# Antibody loop replacements against a bacterial cold shock protein

The target was bacterial probable cold shock protein A: MAHGTVKWFDSKKGFGFITADDGGPDVFVDYTEVEGSGFRSLEEGQRVRFDIRRAKAGPEARGVQILR

The starting Fv, numbered sequentially along each chain: VH: QVQLVESGGGVVRPGRSLRLSCAASGFTLSRHEMNWVRQAPGKGLEWVAYISFEGNEKYYRDSVKGRFTISRDDSKNTLYLQMNSLRTEDTAVYYCARRGRHRTPSGLILPGLDVWGLGTTVTVSS VL: DIVMTQSPLSLSVTPGEPASISCRSSQSLLDSDGENVLDWYLQKPGHSPQLLIYLASNRASGVPDRFSGSGSGTEYTLKISRVEAEDVGVYYCMQGVEFPYTFGQGTKLEIK

Predicted structure:
């Protein structure tokens, strides 16, 4: 549903943030929400598609797909 | 409820092997850094081994490197410690311990070892 | 390896009196995120260790507010404002900033 760009991702701790195209606060992403096989990680600058869930600590990404 | 339960300890002669199990319940093991910590009789705590979330990184104290292997089976939600070439110095109670994982507005806080198992006793003697 | 040194190694405290345990590290425990990665654990007699304080000053869930942690860099302190009988056991500090993780020697707290 939403699109954005990976702001940063810490592969050791398994989380990062996405800058959403539509604005608003940065969207938290846990590695478990990154779709794919093997070790799941993101890199700064990757274009992604995802759904947003509101959480107490801020918005969170769900079903994160890396776009080509 | 969050719980860790170790098993697989026993009495063995030097040079033998044991495999410890640590069954997790109430949380998903693979979301957490996991550790083995041991305590020799009458002594303090000693860190033994670490496995990262999803298991891609492992670290060991020098005295067990090459002899011990930390691993886990996510389908069974269970952590393992394979202990080969056991020595009398390995005699201890072995605990598995979970590092916490807590969401904050700025990301995650990884609190200390917030859940410990009950321990399983390993005795290595001739 | 980072050496963790606790003092005192033993305390005998009258109930209701304060207690203070210090922990000193051979190098800074400040990580790249600006956190002091120093935990405090209590091992009650016959029990597994339990987390009291994490990241130098944060109380773990369910820990009474009479426990407090402070410090930064290489020097850290655990304080108990009023010692109770249930506080008996061995207290350990641990650094988690680099492998191998290391514990202090332990401080045994007893009631007079």

All structures and binding effects here came from computation, not measurement.

## The CDR-H3 and CDR-H2 loops

Step 1. Logged VH G107S. Predicted affinity for the target: maintained. Gly107 in CDR-H3 had grazed target Phe15, Phe17 and Phe28, and serine grazed only the first two. VH Arg103 moved a hydrogen bond from the backbone of target Ala57 to that of Pro59, while VH Asn56 lost contact with target Phe39. The starting design remained the template, the best design so far and the basis for the next step.

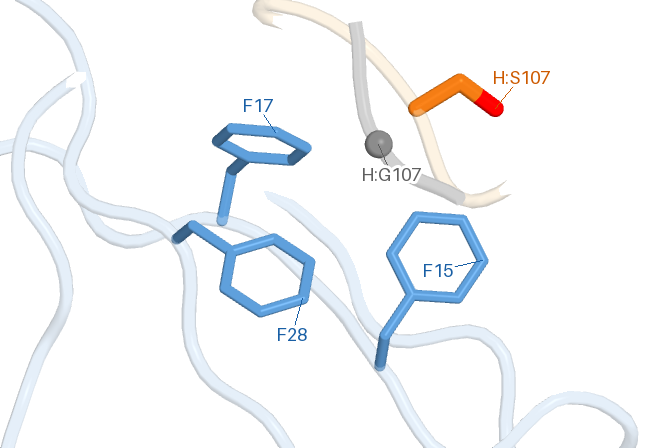
VH G107S with target Phe15, Phe17 and Phe28, showing the old side chain in gray, the new in orange and target residues in blue. The close-ups each come from a single predicted structure, whose polar contacts are dashed; the text counts only contacts that most of the models share.

Step 2. For binding to the target, VH R103F was predicted to be detrimental. Arg103 had rested against target Phe28 and Ala57, hydrogen-bonded to the Ala57 backbone and formed a salt bridge with Glu60. Phenylalanine can make neither polar interaction, a plausible cause, although the variant could not be placed reliably.

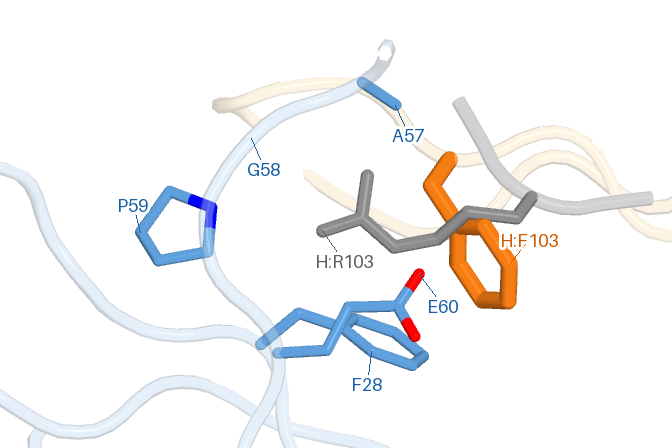
VH R103F with target Phe28 and Ala57 through Glu60.

Step 3. Against the template, VH E54W was predicted to leave binding about unchanged. Glu54 in CDR-H2 had contacted target Tyr31 and formed a salt bridge with Arg40. Tryptophan lay against target Tyr31, Phe39 and Arg40 and hydrogen-bonded to the Ser11 backbone, while VH Asn56 lost its Phe39 contact. The added surface may have merely offset the losses.

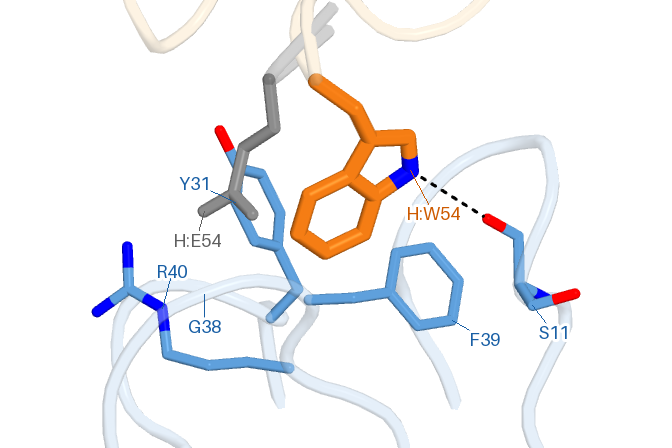
VH E54W with target Ser11, Tyr31, Phe39 and Arg40.

Step 4. There was reason to expect that VH E57Q made binding neither stronger nor weaker. Glu57 in CDR-H2 had only brushed target Lys12, and glutamine found no lasting contact, suggesting that this charge contributed little.

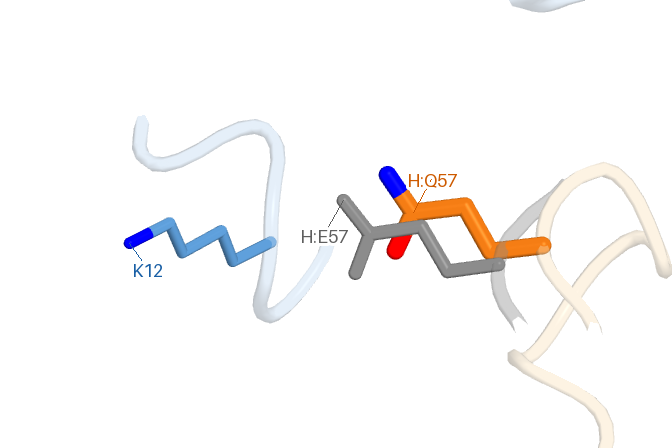
VH E57Q with target Lys12.

Step 5. Binding was evaluated for VH R103H, which hurt it in the prediction. Again no dependable pose emerged. Histidine is shorter than arginine and mostly uncharged, so both replacements here suggested a need for a long, positive side chain reaching target Glu60.

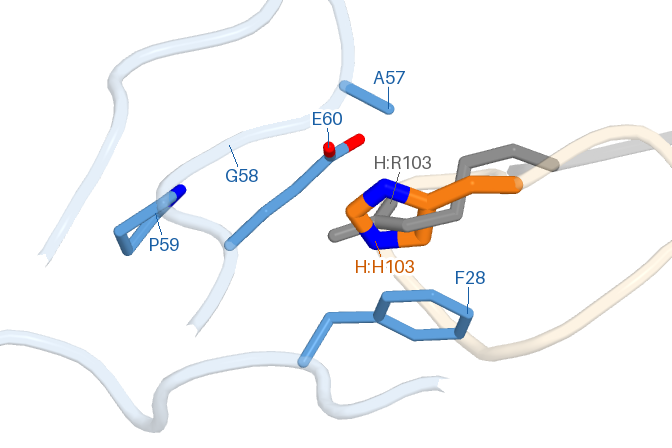
VH R103H with target Phe28 and Ala57 through Glu60.

Step 6. Logged VH L110Q. Computed affinity: maintained. Leu110 in CDR-H3 had leaned on target Lys13, whereas glutamine hardly reached it, so that contact appeared dispensable. The template was still the starting design.

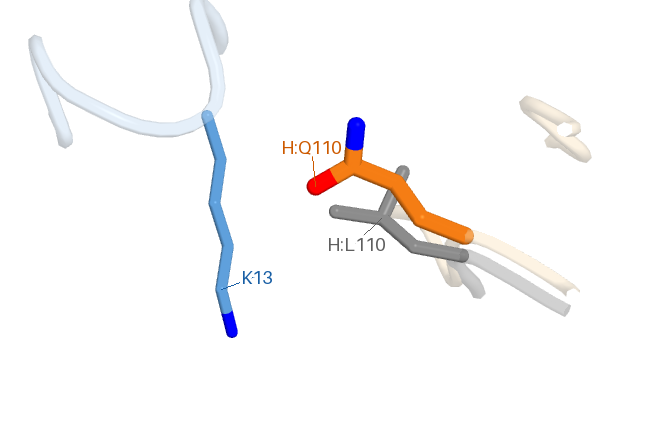
VH L110Q with target Lys13.

## Around target Tyr31 and Phe15

Step 7. VH E54Q together with VH G107T was predicted to be beneficial for binding. Gln54 gave up the salt bridge to target Arg40 but hydrogen-bonded to its backbone and fitted against Tyr31, Phe39 and Arg40. Thr107 only skimmed target Phe15 and Phe17. VH Arg103 switched backbone partners as in step 1, and VH Arg31 lost its packing against target Thr32. The contacts pointed toward glutamine, but neither replacement was tested alone. Both entered the template.

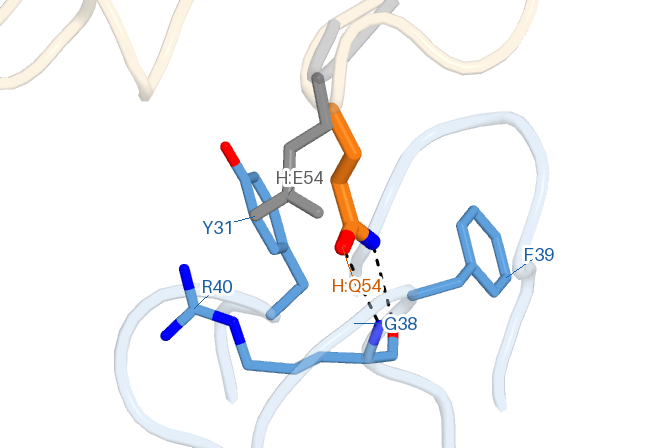
VH E54Q with target Tyr31, Gly38, Phe39 and Arg40.

Step 8. Against the new template, VH L108N was predicted to leave a far poorer binder. Leu108 in CDR-H3 had sat against target Phe15 and Phe28, and the variant had no trustworthy pose. A small polar amide was probably a poor partner for these hydrophobic rings.

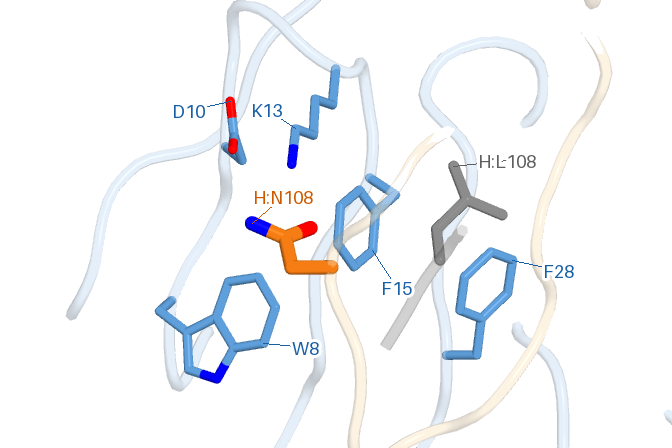
VH L108N, laid onto the earlier design's pose, with target Trp8, Asp10, Lys13, Phe15 and Phe28.

Step 9. There was reason to expect that VH F53L made binding much stronger. At this CDR-H2 position, both residues contacted target Lys13 and Tyr31 and made a backbone hydrogen bond to Tyr31. The smaller leucine may have fitted more easily, but the unchanged contacts did not explain the gain. Leu53 was carried forward.

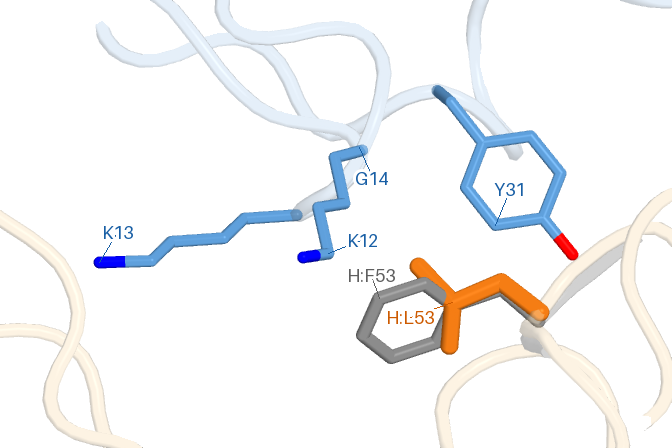
VH F53L with target Lys12, Lys13, Gly14 and Tyr31.

## The middle of CDR-H3 and VH position 54

Step 10. Binding was modelled for VH P105A, which neither helped nor hurt. Proline and alanine both lay at the fringe of target Phe17 and Ala57. VH Arg31 gained a hydrogen bond to target Thr32 and a salt bridge with Glu33, and VH Arg103 settled against target Glu60, without evident benefit. Pro105 stayed.

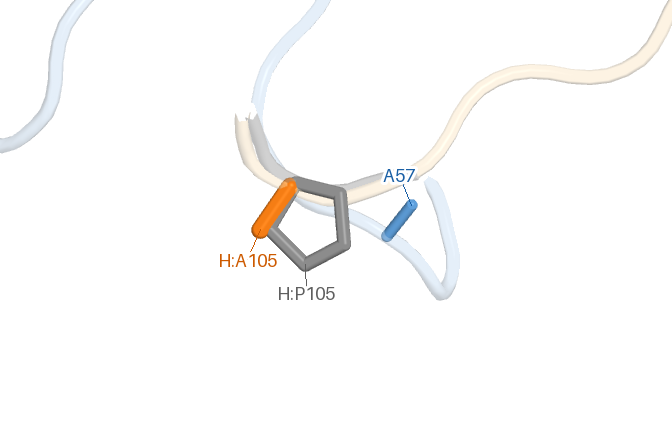
VH P105A with target Ala57.

Step 11. Logged VH T107Y with VH L108Y. Predicted affinity: worsened. Tyr107 only grazed target Phe15. Tyr108 kept the contacts with target Phe15 and Phe28 and added a hydrogen bond to Asp30, while VH Arg103 gained packing against target Glu60. Two adjacent rings may have crowded the loop, but the contacts showed no clear cause, and neither replacement could be blamed alone.

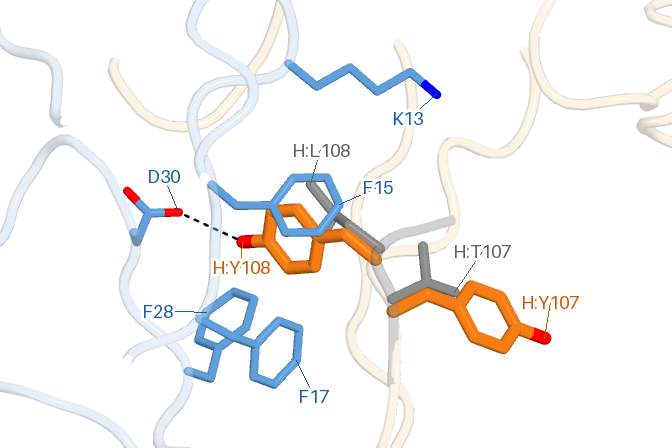
VH T107Y and L108Y with target Phe15, Phe17, Phe28 and Asp30.

Step 12. For binding, VH Q54Y was computed to be strongly detrimental. Tyrosine retained contact with target Tyr31 and Phe39 and the hydrogen bond to the Arg40 backbone, but no longer nestled against Arg40. The rigid ring perhaps suited this site less well than a flexible amide. New bonds from VH Arg31 to target Thr32 and Glu33 did not compensate.

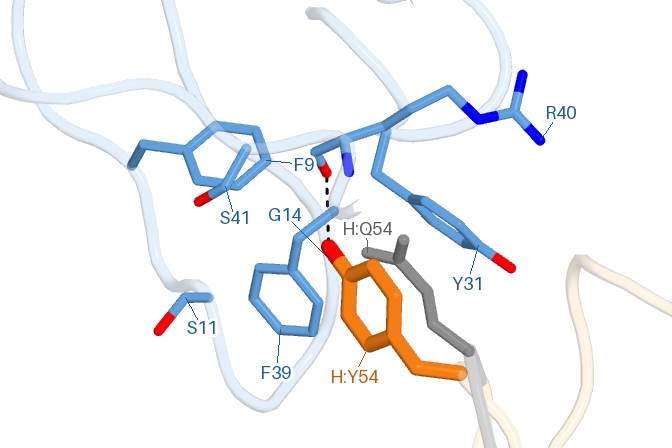
VH Q54Y with target Ser11, Tyr31, Phe39 and Arg40.

Step 13. Against the template, VH S106R was predicted to leave an essentially unchanged binder. Serine and arginine alike made only glancing contact with target Trp8 and Phe17, so the extra length and charge apparently found no use. VH Arg31 gained a hydrogen bond to target Thr32. Ser106 stayed.

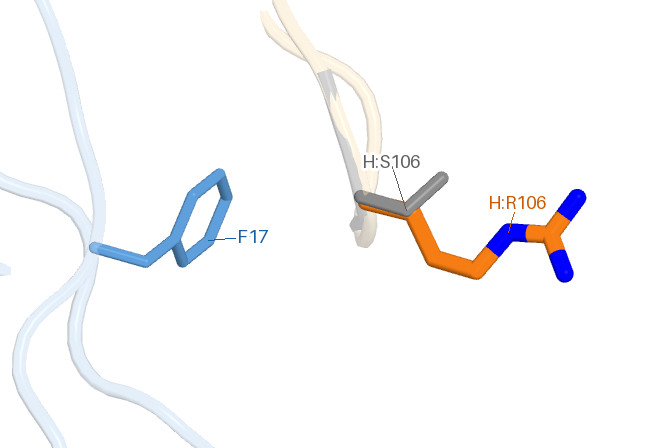
VH S106R with target Phe17.

Step 14. There was reason to expect that VH Q54F made binding much weaker. Phenylalanine still met target Tyr31 and Phe39 but lost both the packing and the hydrogen bond with Arg40. VH Leu53 also lost its packing against target Tyr31, as did VH Asn56 against target Phe39, suggesting that the ring disturbed its neighbours.

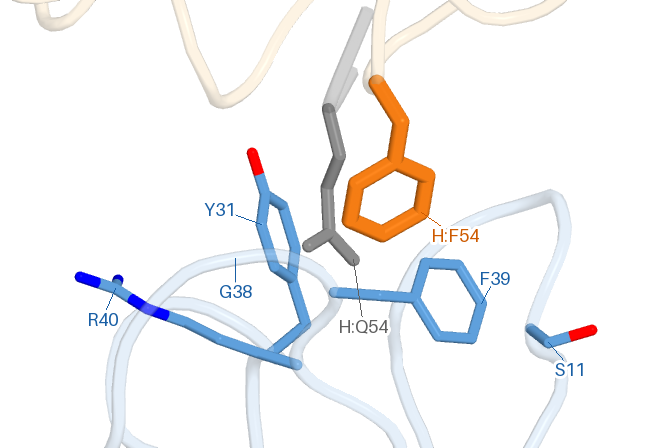
VH Q54F with target Tyr31, Phe39 and Arg40.

## CDR-H1 and the adjoining CDR-H2

Step 15. Binding was evaluated for VH L29F, which was predicted to help. Neither residue at this CDR-H1 position made steady target contact, but nearby VH Arg31 gained a hydrogen bond to target Thr32 and a salt bridge with Glu33. Phenylalanine may have steadied the loop from within. The same bonds had appeared without improvement in steps 10 and 12, so they were not a full explanation. Phe29 joined the template.

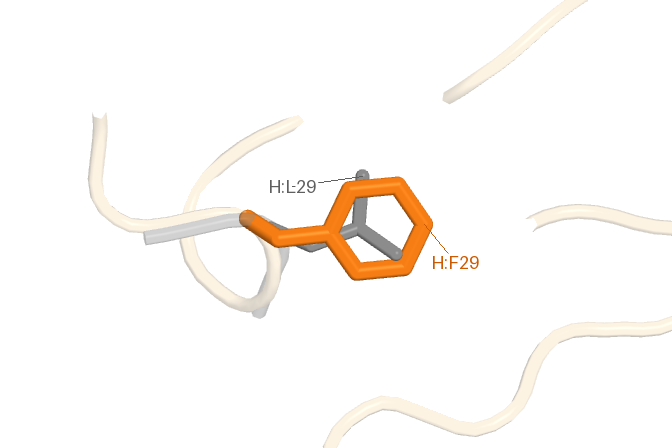
VH L29F, with no target residue close enough to be drawn.

Step 16. Logged VH S30Y with VH T107M. Expected affinity: greatly worsened. Tyr30 kept the backbone hydrogen bond to target Tyr31 and added contact with Thr32, while Met107, like threonine, skimmed target Phe15 and Phe17. VH Arg31 lost its packing against target Asp30 and its bonds to Thr32 and Glu33. Tyrosine may have displaced that arginine, though the two replacements were not separated.

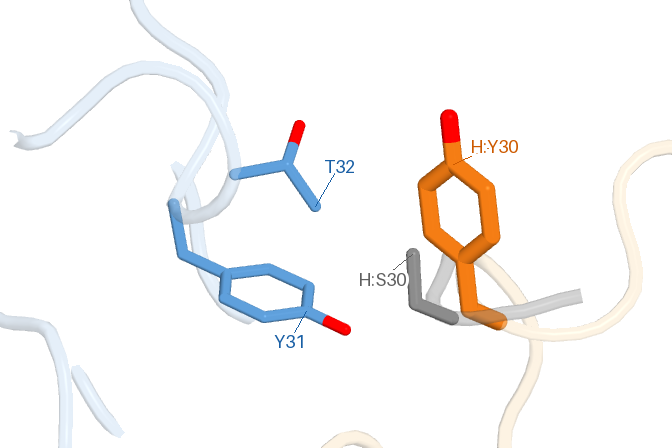
VH S30Y with target Tyr31 and Thr32.

Step 17. For binding to the target, VH Q54R was predicted to be highly detrimental. Arginine hydrogen-bonded to the backbones of target Ser11 and Arg40 and contacted Tyr31 and Phe39, but lost the packing against Arg40, possibly through charge repulsion. VH Asn56 lost target Phe39, and a new salt bridge between VH Glu57 and target Lys12 did not make up the difference.

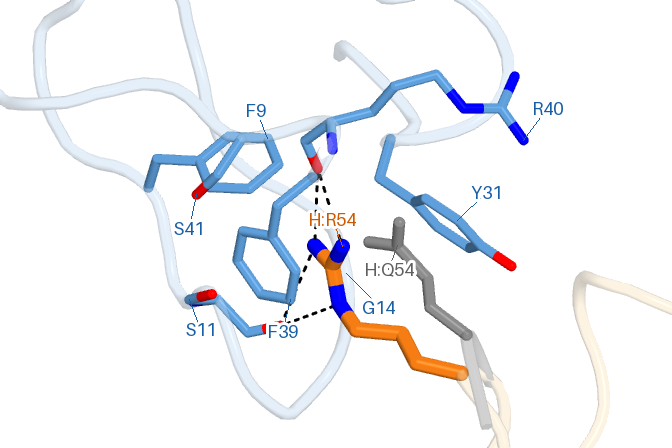
VH Q54R with target Ser11, Tyr31, Phe39 and Arg40.

Step 18. Against the template, VH S30H with VH Q54F was predicted to leave a far poorer binder. His30 kept the backbone bond to target Tyr31 and added contact with Thr32. Phe54 lay against target Tyr31 and Arg40 but lost Phe39 and the Arg40 hydrogen bond. VH Leu53 and Asn56 lost their packing against target Lys13 and Phe39, respectively. Given step 14, Phe54 could have accounted for the loss, leaving the effect of His30 unknown.

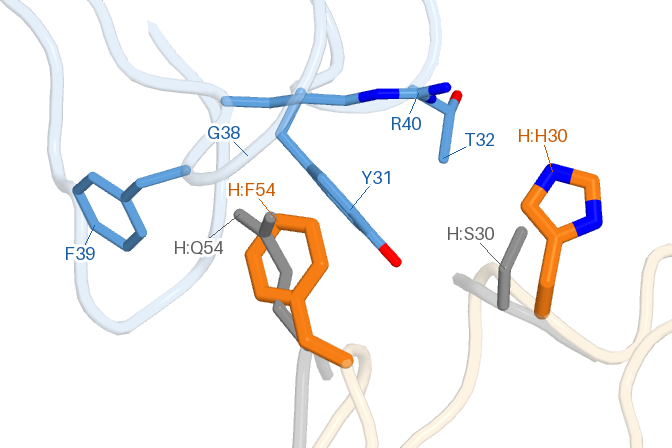
VH S30H and Q54F with target Tyr31, Thr32, Phe39 and Arg40.

## The whole interface

The best design was the template from step 15, carrying VH L29F, F53L, E54Q and G107T. It was predicted to bind far better than the start, with a confidently modelled interface.

Its sequence: VH: QVQLVESGGGVVRPGRSLRLSCAASGFTFSRHEMNWVRQAPGKGLEWVAYISLQGNEKYYRDSVKGRFTISRDDSKNTLYLQMNSLRTEDTAVYYCARRGRHRTPSTLILPGLDVWGLGTTVTVSS VL: DIVMTQSPLSLSVTPGEPASISCRSSQSLLDSDGENVLDWYLQKPGHSPQLLIYLASNRASGVPDRFSGSGSGTEYTLKISRVEAEDVGVYYCMQGVEFPYTFGQGTKLEIK

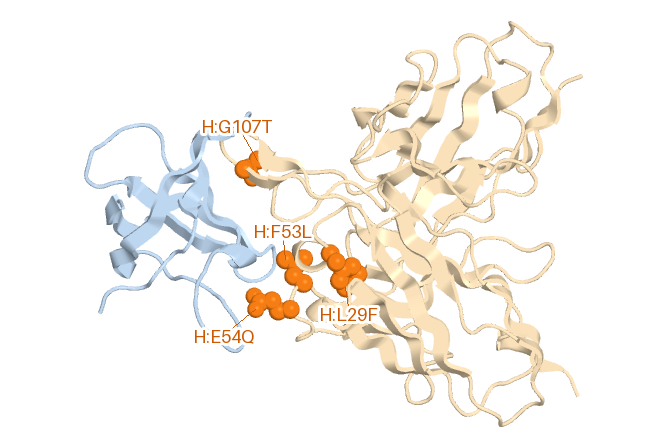
The final complex, with the target in pale blue, the binder in pale orange and side chains that differ from the start as orange spheres.

In CDR-H2, the predictions favored leucine over phenylalanine at VH 53, against target Lys13 and Tyr31, and glutamine at VH 54. Of the residues tried at 54, only glutamine combined packing against target Tyr31, Phe39 and Arg40 with a hydrogen bond to the Arg40 backbone. In CDR-H3, they favored a long cation, VH Arg103, reaching target Glu60, and a medium-sized hydrophobe, VH Leu108, on target Phe15 and Phe28. In CDR-H1, they favored VH Phe29, probably as indirect support, beside a small Ser30 and an Arg31 that engaged target Asp30, Thr32 and Glu33.

Salt bridges from VH Arg101 to target Asp30 and from VL Asp33 to target Lys13 persisted but were never tested. VH positions 57, 105, 106, 107 and 110 tolerated the single replacements tried. The predictions argued against tyrosine, phenylalanine or arginine at VH 54, phenylalanine or histidine at VH 103, and asparagine at VH 108. Bulkier residues at VH 30, 107 and 108 also fared poorly, although they were tried only in pairs.